Target, the bacterial addiction module toxin RelE: MYQIFRTTSFKKDYKKLSQKNKNILKELIIKLANNETLEEKYKDHKLIGDYLGCRECHVKPDLLLIYRIDNQVLELALVRIGNHSDLF

Starting binder, a nanobody of 122 residues: DVQLVESGGGLVQPGGSLRLSCAASGRLYIIAEMGWFRQAPGKEREFIGAIDWLDGSTYYALSEKGRFTISRDNSKNTLYLQMNSLRPEDTAVYYCAAAIVGIEDEIEVDYWGQGTLVTVSS

A model of the two together, with the target as the first chain:
């Protein structure tokens, strides 16, 4: 129900991922685009500071997706993907 | 689910032009990129180019020499490949492709069409 948008930074981050991690990430992206309620294991939460307006969820314990939902235009923006030290 | 159906292939003389179409249907909101690949007999499938499904921006394989143009019609959910100045080496099966995130590598493609044959011959 949300159309996918990718930032330039996300495209660069994504290229670095293994194919296994790309496949796991795609499963999560589909859930988010469908506006599905995420399971607790994803630890989905709002961000502050430099990422104000974004959310973070755990694709894996050390693989984080930073994203944003815009309900006015029904858009899922994929902002960053990577480990904690790379993103913060 | 996403379905892709190519059309417009056929026999064309060297120097000719052809426009391929790809009709897309299903859960298109999950698709970030669409594009075209081709596979000549006995060759690996090769990337031609892609279009960002949201903003319409295009990019092409580095080997592409500007004879092919990718476009779309949002009202019909249709992707096009305009091929000009065709040569016998352009003979191949042309595939429409779609991806949830990116289409840069064939292995990242999430949905494929059945393909449409283009033959460039006298």
């Amino acid at each position: 129900m949300y159309q996918i948008f990718r930032t330039t930074s996300f495209k660069k981050d994504y290229k670095k991922l293994s194919q296994k991690n790309k496949n796991i990430l795609k499963e999560l992206i589909i859930k988010l685009a469908n506006n599905e309620t995420l399971e607790e294991k994803y630890k989905d939460h709002k961000l502050i500071g430099d990422y104000l307006g974004c959310r973070e969820c755990h694709v894996k314990p050390d693989l984080l997706l930073i994203y944003r939902i815009d309900n006015q235009v029904l858009e899922l923006a994929l902002v960053r993907i990577g480990n904690h030290s790379d993103l913060f | 689910d996403v379905q892709l159906v190519e059309s417009g292939g056929g026999l064309v003389q060297p120097g000719g032009s052809l426009r391929l179409s790809c009709a897309a249907s299903g859960r298109l909101y999950i698709i970030a990129e669409m594009g075209w690949f081709r596979q000549a007999p006995g060759k690996e499938r090769e990337f031609i180019g892609a279009i960002d499904w949201l903003d319409g921006s295009t990019y092409y394989a580095l080997s592409e020499k500007g004879r092919f143009t990718i476009s779309r019609d949002n009202s019909k959910n249709t992707l096009y490949l305009q091929m000009n100045s065709l040569r016998p080496e352009d003979t191949a099966v042309y595939y429409c492709a779609a991806a949830i995130v990116g289409i840069e590598d064939e292995i990242e493609v999430d949905y494929w069409g059945q393909g449409t044959l283009v033959t460039v011959s006298s």

The site on RelE combines the start of the chain (M1, Y2), strand residues Q3 to R6 and L78, and helical residues between F10 and N34. Each chain is numbered sequentially, with no antibody numbering scheme. All structures and rankings here come from prediction, and none from experiment. Each mutant is built on, and compared with, the best design so far, called the baseline.

## Mutant 1

Problem: Binder D52, in CDR2, forms a salt bridge with target R6. How does D52->N fare?

Solution: It ranks lower. The mutant cannot be placed reliably on RelE, so its contacts are unknown. Asparagine has nearly the shape of aspartate without the charge, which suggests that the charge matters here.

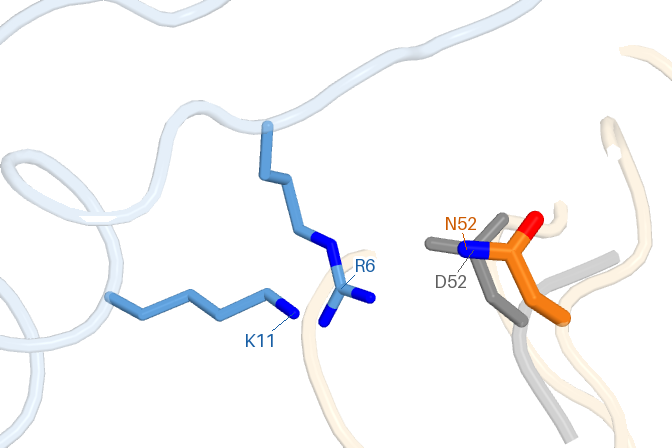
D52->N near target R6 and K11, with the old side chain gray, the new one orange and target residues blue. Only one of the repeated predictions is pictured each time, with dashes for its possible hydrogen bonds; the discussion ignores those that don't recur across predictions.

## Mutant 2

Problem: What does the CDR3 pair E104->Q/D110->W do?

Solution: The mutant ranks far lower. In the baseline, binder E104 forms a salt bridge with target K15, and binder D110 with target K26. Losing both charges and adding a bulky ring is a plausible cause, but the model offers no trustworthy complex, and neither edit can be blamed alone.

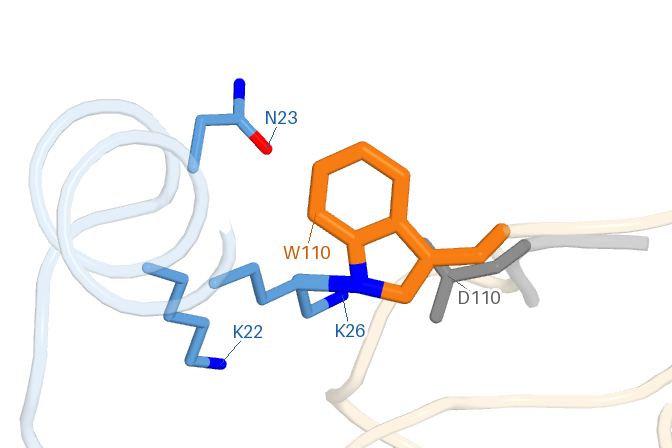
D110->W with target K22, N23 and K26.

## Mutant 3

Problem: Y29->F/E108->D removes a hydroxyl in CDR1 and shortens an acid in CDR3. Where does it rank?

Solution: About level with the baseline, which stays. Binder F29 still lies against target M1, Y2 and A33, though it loses Q3 and touches N34 without the former hydrogen bond. Binder D108 keeps the salt bridge to target K22 and the backbone hydrogen bond to K26. Both edits seem to preserve the essentials.

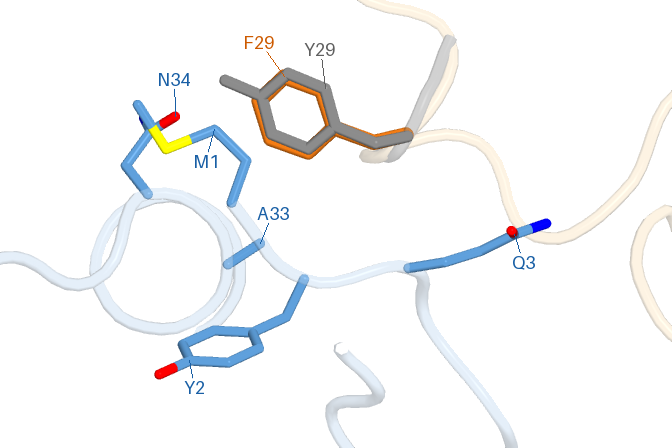
Y29->F with target M1, Y2, Q3, A33 and N34.

## Mutant 4

Problem: V101->I adds a carbon in CDR3. Does the ranking move?

Solution: It stays about the same, and valine remains. Binder I101 keeps the backbone hydrogen bond to target R6 and the contact with Y14, and also meets target F10, L25, K26 and I29. The contacts do not explain why this wider reach brings no gain.

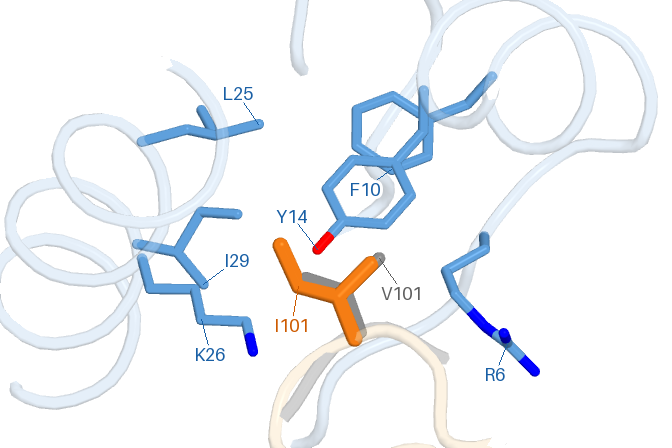
V101->I among target R6, F10, Y14, L25, K26 and I29.

## Mutant 5

Problem: What follows from Y29->L in CDR1?

Solution: The design ranks lower. The tyrosine rests on target M1, Y2, Q3 and A33, while the leucine mutant has no dependable predicted arrangement. Since phenylalanine is tolerated in mutant 3, this patch probably prefers a broad aromatic ring to a branched chain.

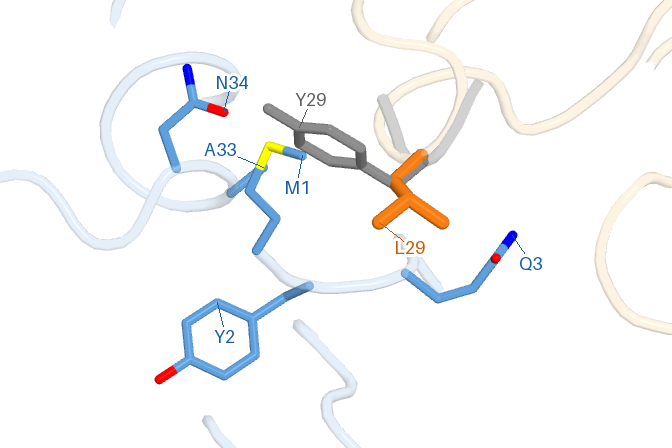
Y29->L with target M1, Y2, Q3, A33 and N34.

## Mutant 6

Problem: L54->I moves a side-chain branch in CDR2. What is the result?

Solution: The rank is essentially unchanged, and the edit is not kept. Binder residue 54 trades contact with target F5 for Q3, and binder Y29 gains a backbone hydrogen bond to that same Q3. The changes appear to balance.

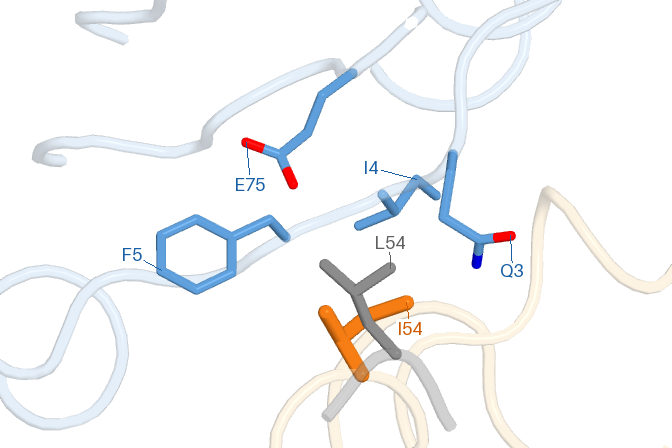
L54->I beside target Q3, I4, F5 and E75.

## Mutant 7

Problem: L54->N makes the same position polar. How does it compare?

Solution: It ranks higher and becomes the baseline. Binder N54 still touches target F5, and adds hydrogen bonds to target Q3 and the backbone of I4. An amide can pair with the polar groups of a strand as leucine cannot, which may explain the gain. Elsewhere, binder E108 gains a hydrogen bond to target Y14.

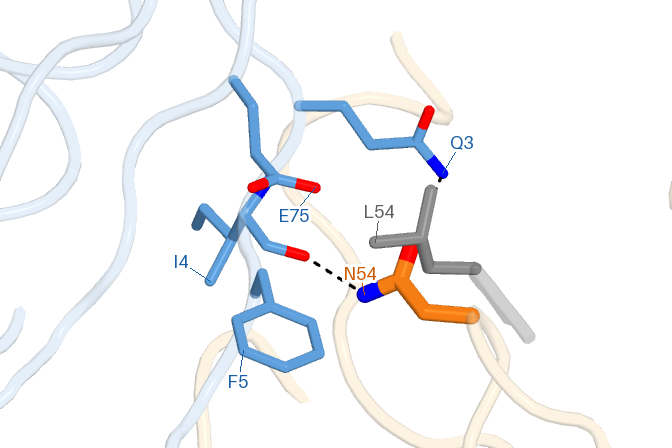
L54->N beside target Q3, I4, F5 and E75.

## Mutant 8

Problem: What happens with R27->L in CDR1?

Solution: This mutant ranks lower. Binder R27 only grazes target N34, and leucine finds no lasting partner. The hydrogen bond from binder E108 to target Y14 also disappears, but the contacts give no clear reason for the drop.

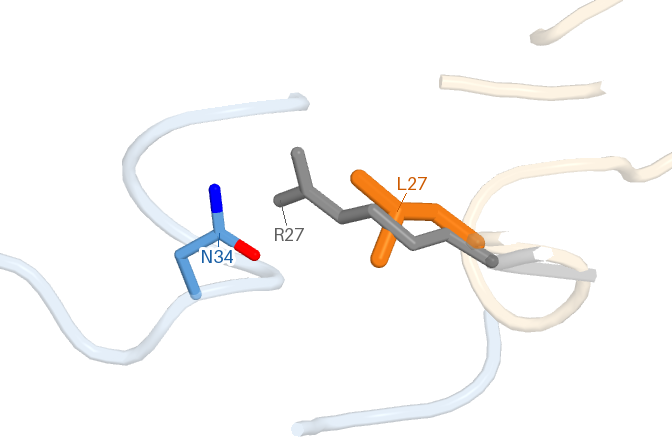
R27->L near target N34.

## Mutant 9

Problem: Where does the CDR3 edit V101->L place the design?

Solution: Higher, and it is carried forward with N54. In the baseline, valine touches target F10, Y14 and K26. Leucine adds target L25 and I29 while keeping the backbone hydrogen bond to R6. Isoleucine reaches the same residues in mutant 4 without benefit, so leucine's shape may simply fit this largely hydrophobic pocket better.

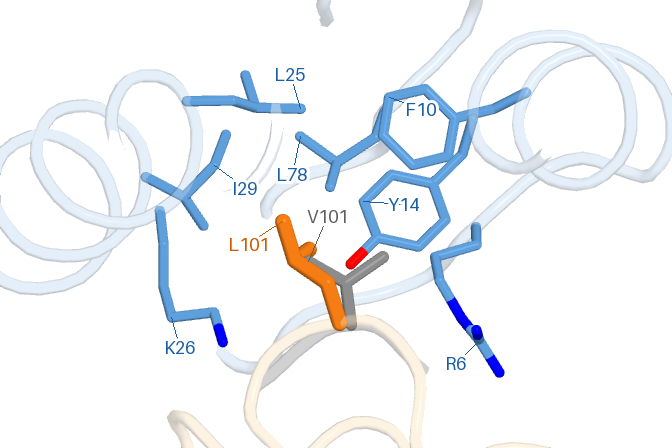
V101->L among target R6, F10, Y14, L25, K26, I29 and L78.

## Mutant 10

Problem: What does E108->D do on its own?

Solution: The rank holds steady, and the baseline keeps E108. The shorter acid gives up the hydrogen bond to target Y14 and some contact with K22, but retains the K22 salt bridge and the backbone hydrogen bond to target K26. The Y14 bond therefore looks dispensable.

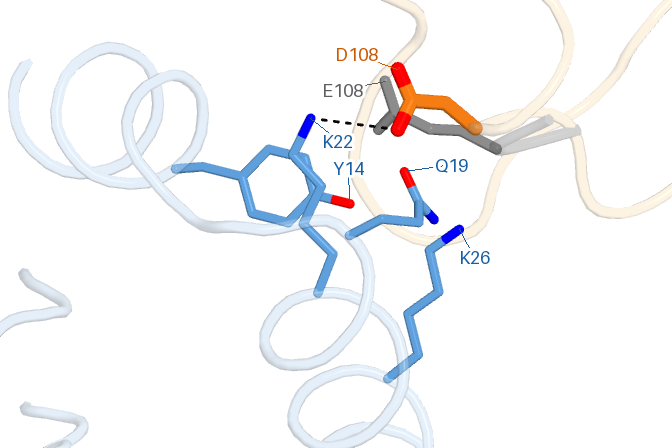
E108->D with target Y14, Q19, K22 and K26.

## Mutant 11

Problem: How does the design respond to E33->H in CDR1?

Solution: It ranks far lower. The salt bridge from binder E33 to target R6 becomes a hydrogen bond. Binder D52 also loses its bridge to R6, binder A32 loses touch with it, and binder L101 leaves target I29. A mostly neutral histidine probably cannot hold the arginine where its other partners need it.

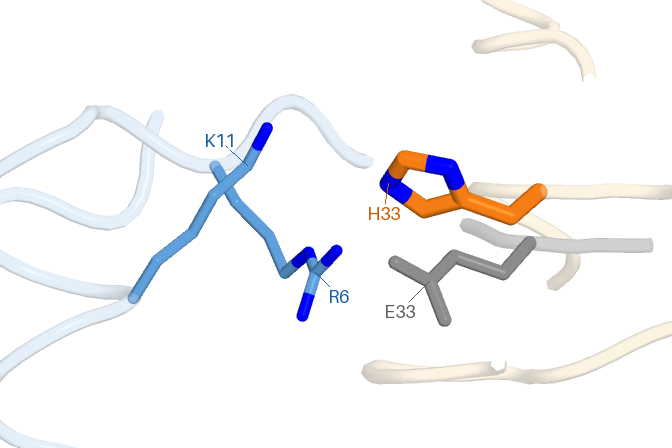
E33->H with target R6 and K11.

## Mutant 12

Problem: A32->I enlarges the neighbouring CDR1 residue. What is the effect?

Solution: The result is a far lower rank. Binder I32 touches target I4 as well as R6, but binder Y29 loses its backbone-to-backbone hydrogen bond with target I4 and its contacts with Y2 and Q3. Although binder N54 gains bonds to that strand, the added bulk seems to push CDR1 out of place.

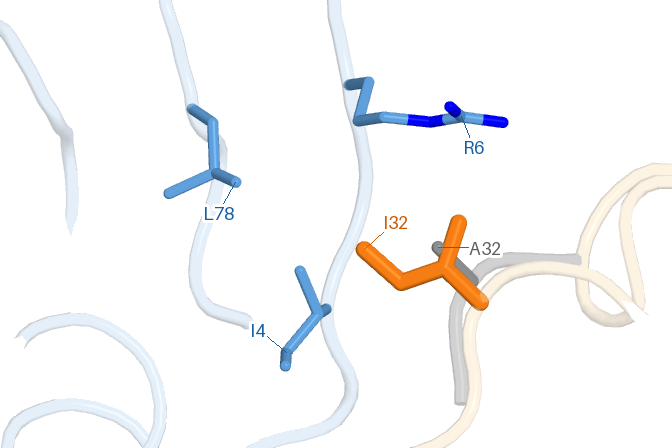
A32->I with target I4, R6 and L78.

## Mutant 13

Problem: Does I30->M, in the binder's CDR1, change the ranking?

Solution: Not appreciably, so the baseline stands. The isoleucine only brushes target I4 and A33. Methionine settles against A33 and the target's own I30, while binder Y29 loses A33, so one contact may just replace another.

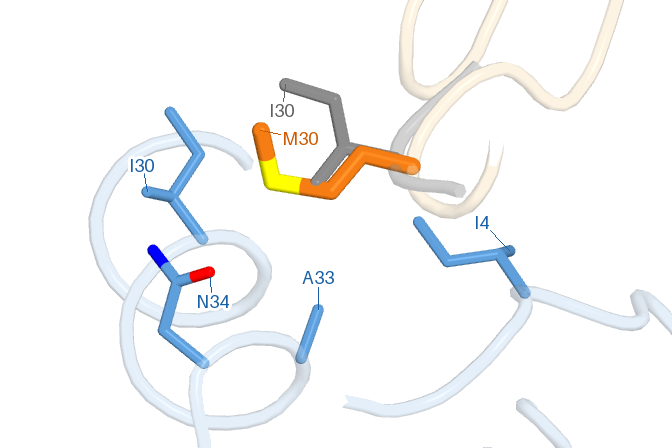
Binder I30->M with target I4, I30, A33 and N34.

## Mutant 14

Problem: How does A32->T/E108->D compare with the baseline?

Solution: It ranks higher, and both edits are kept. Binder T32 touches target I4 and R6 and forms a hydrogen bond to R6, while binder D108 behaves as in mutant 10. Because E108->D alone is neutral on this same baseline, the gain probably comes from threonine. It is smaller than isoleucine and offers the arginine a hydroxyl.

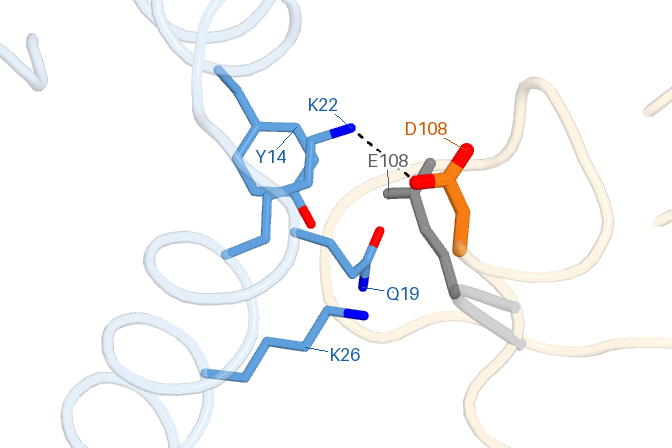
E108->D with target Y14, Q19, K22 and K26.

## Mutant 15

Problem: What comes of T32->A/E33->H in CDR1?

Solution: The pair ranks far lower. Binder A32 has no stable partner, and H33 hardly reaches target R6. Binder D52 loses its salt bridges to target R6 and K11, and binder Y29 its backbone bond with target I4. Mutant 11 suggests that histidine could cause much of this, though the two shares are not separated here.

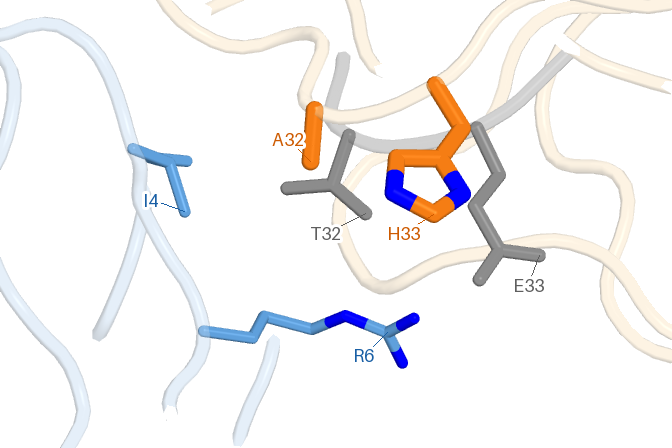
T32->A/E33->H with target I4 and R6.

## Mutant 16

Problem: D108->T removes a charge from CDR3. Where does it rank?

Solution: About even with the baseline, which keeps D108. Threonine loses the salt bridge to target K22 but preserves the backbone hydrogen bond to target K26. Binder E104 now pairs with K22, which may compensate.

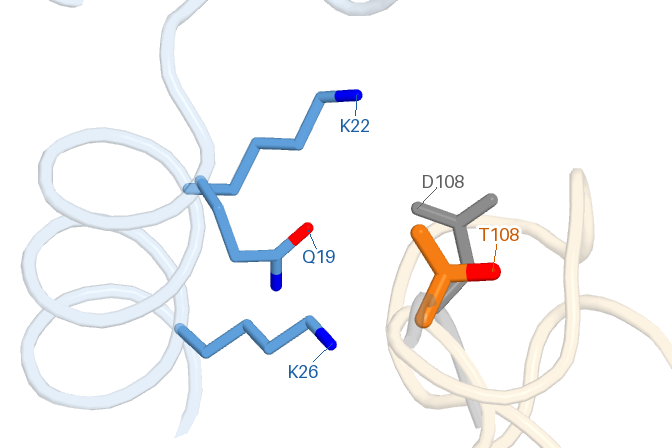
D108->T with target Q19, K22 and K26.

## Mutant 17

Problem: And what about D108->Y at the same position?

Solution: This one ranks far lower. Tyrosine lies against target Q19 and K22 and forms a hydrogen bond to K22, but both the salt bridge and the backbone bond to target K26 are gone. As uncharged threonine is tolerated, the likelier cause is a large ring displacing the loop's backbone.

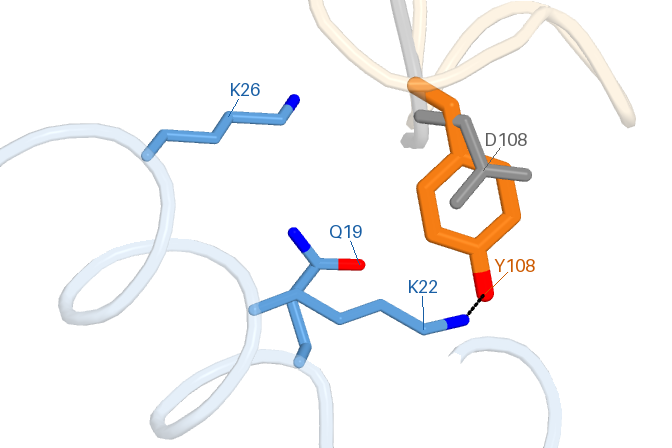
D108->Y with target Q19, K22 and K26.

## Mutant 18

Problem: L101->Y puts an aromatic ring in CDR3. How does it do?

Solution: It falls far lower in rank. Binder Y101 touches target R6, F10, K11 and Y14, but loses L25, K26 and the backbone hydrogen bond to R6. Binder T32 also loses its hydrogen bond to R6, and binder D108 its links to target K22 and K26. The ring appears too large for the pocket.

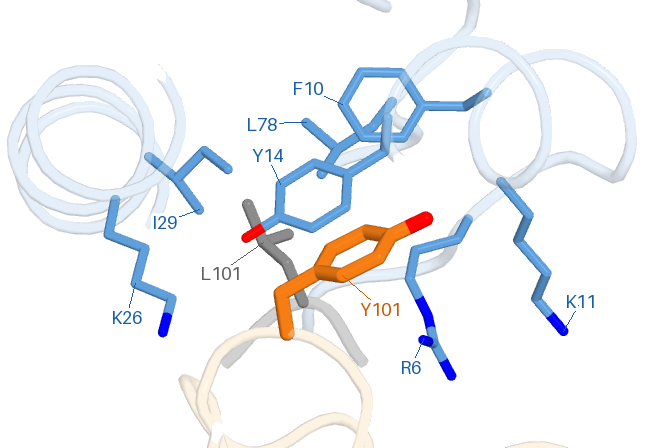
L101->Y among target R6, F10, K11, Y14, K26, I29 and L78.

## The best design

Mutant 14 is the best overall. It carries A32->T/L54->N/V101->L/E108->D relative to the start, ranks far higher than the start, and has a confidently predicted interface.

Its sequence: DVQLVESGGGLVQPGGSLRLSCAASGRLYIITEMGWFRQAPGKEREFIGAIDWNDGSTYYALSEKGRFTISRDNSKNTLYLQMNSLRPEDTAVYYCAAAILGIEDEIDVDYWGQGTLVTVSS

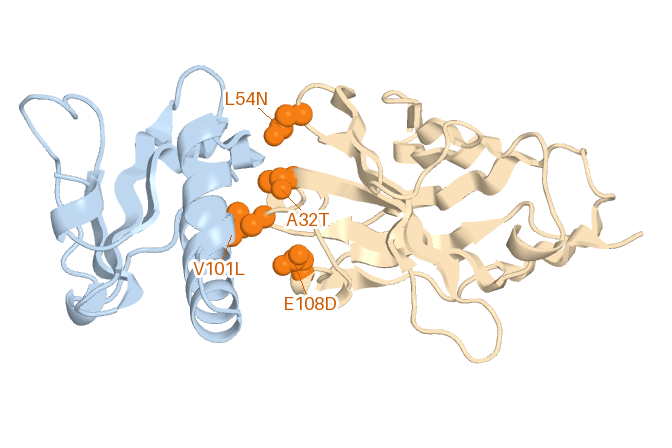
The whole final complex, with the target pale blue, the binder pale orange and the side chains that differ from the start as orange spheres.

## What RelE wants from a binder

The predictions favor surrounding target R6 with acids at binder positions 33 and 52, a small hydroxyl-bearing threonine at 32, and a backbone hydrogen bond from 101. Leucine is the best side chain tried at 101, where it fits against target F10, Y14, L25 and K26, while neighbouring binder I100 covers target K26 and I30.

Near the target's first residues, they favor an aromatic ring at binder 29 and asparagine at 54, although the contacts of N54 vary between models and are not among the final design's main ones. Along the helices, binder E104, D108 and D110 pair with target K15, K22 and K26 respectively, and binder I107 meets target Q19. Position 108 accepts glutamate, aspartate or threonine, all of which keep its backbone bond to K26.

The predictions disfavor removing the acid at binder 33 or 52, replacing those at 104 and 110 together, and putting leucine at 27 or 29. They also strongly disfavor isoleucine at 32 and tyrosine at 101 or 108, where a larger side chain gains new contacts but a backbone hydrogen bond is lost.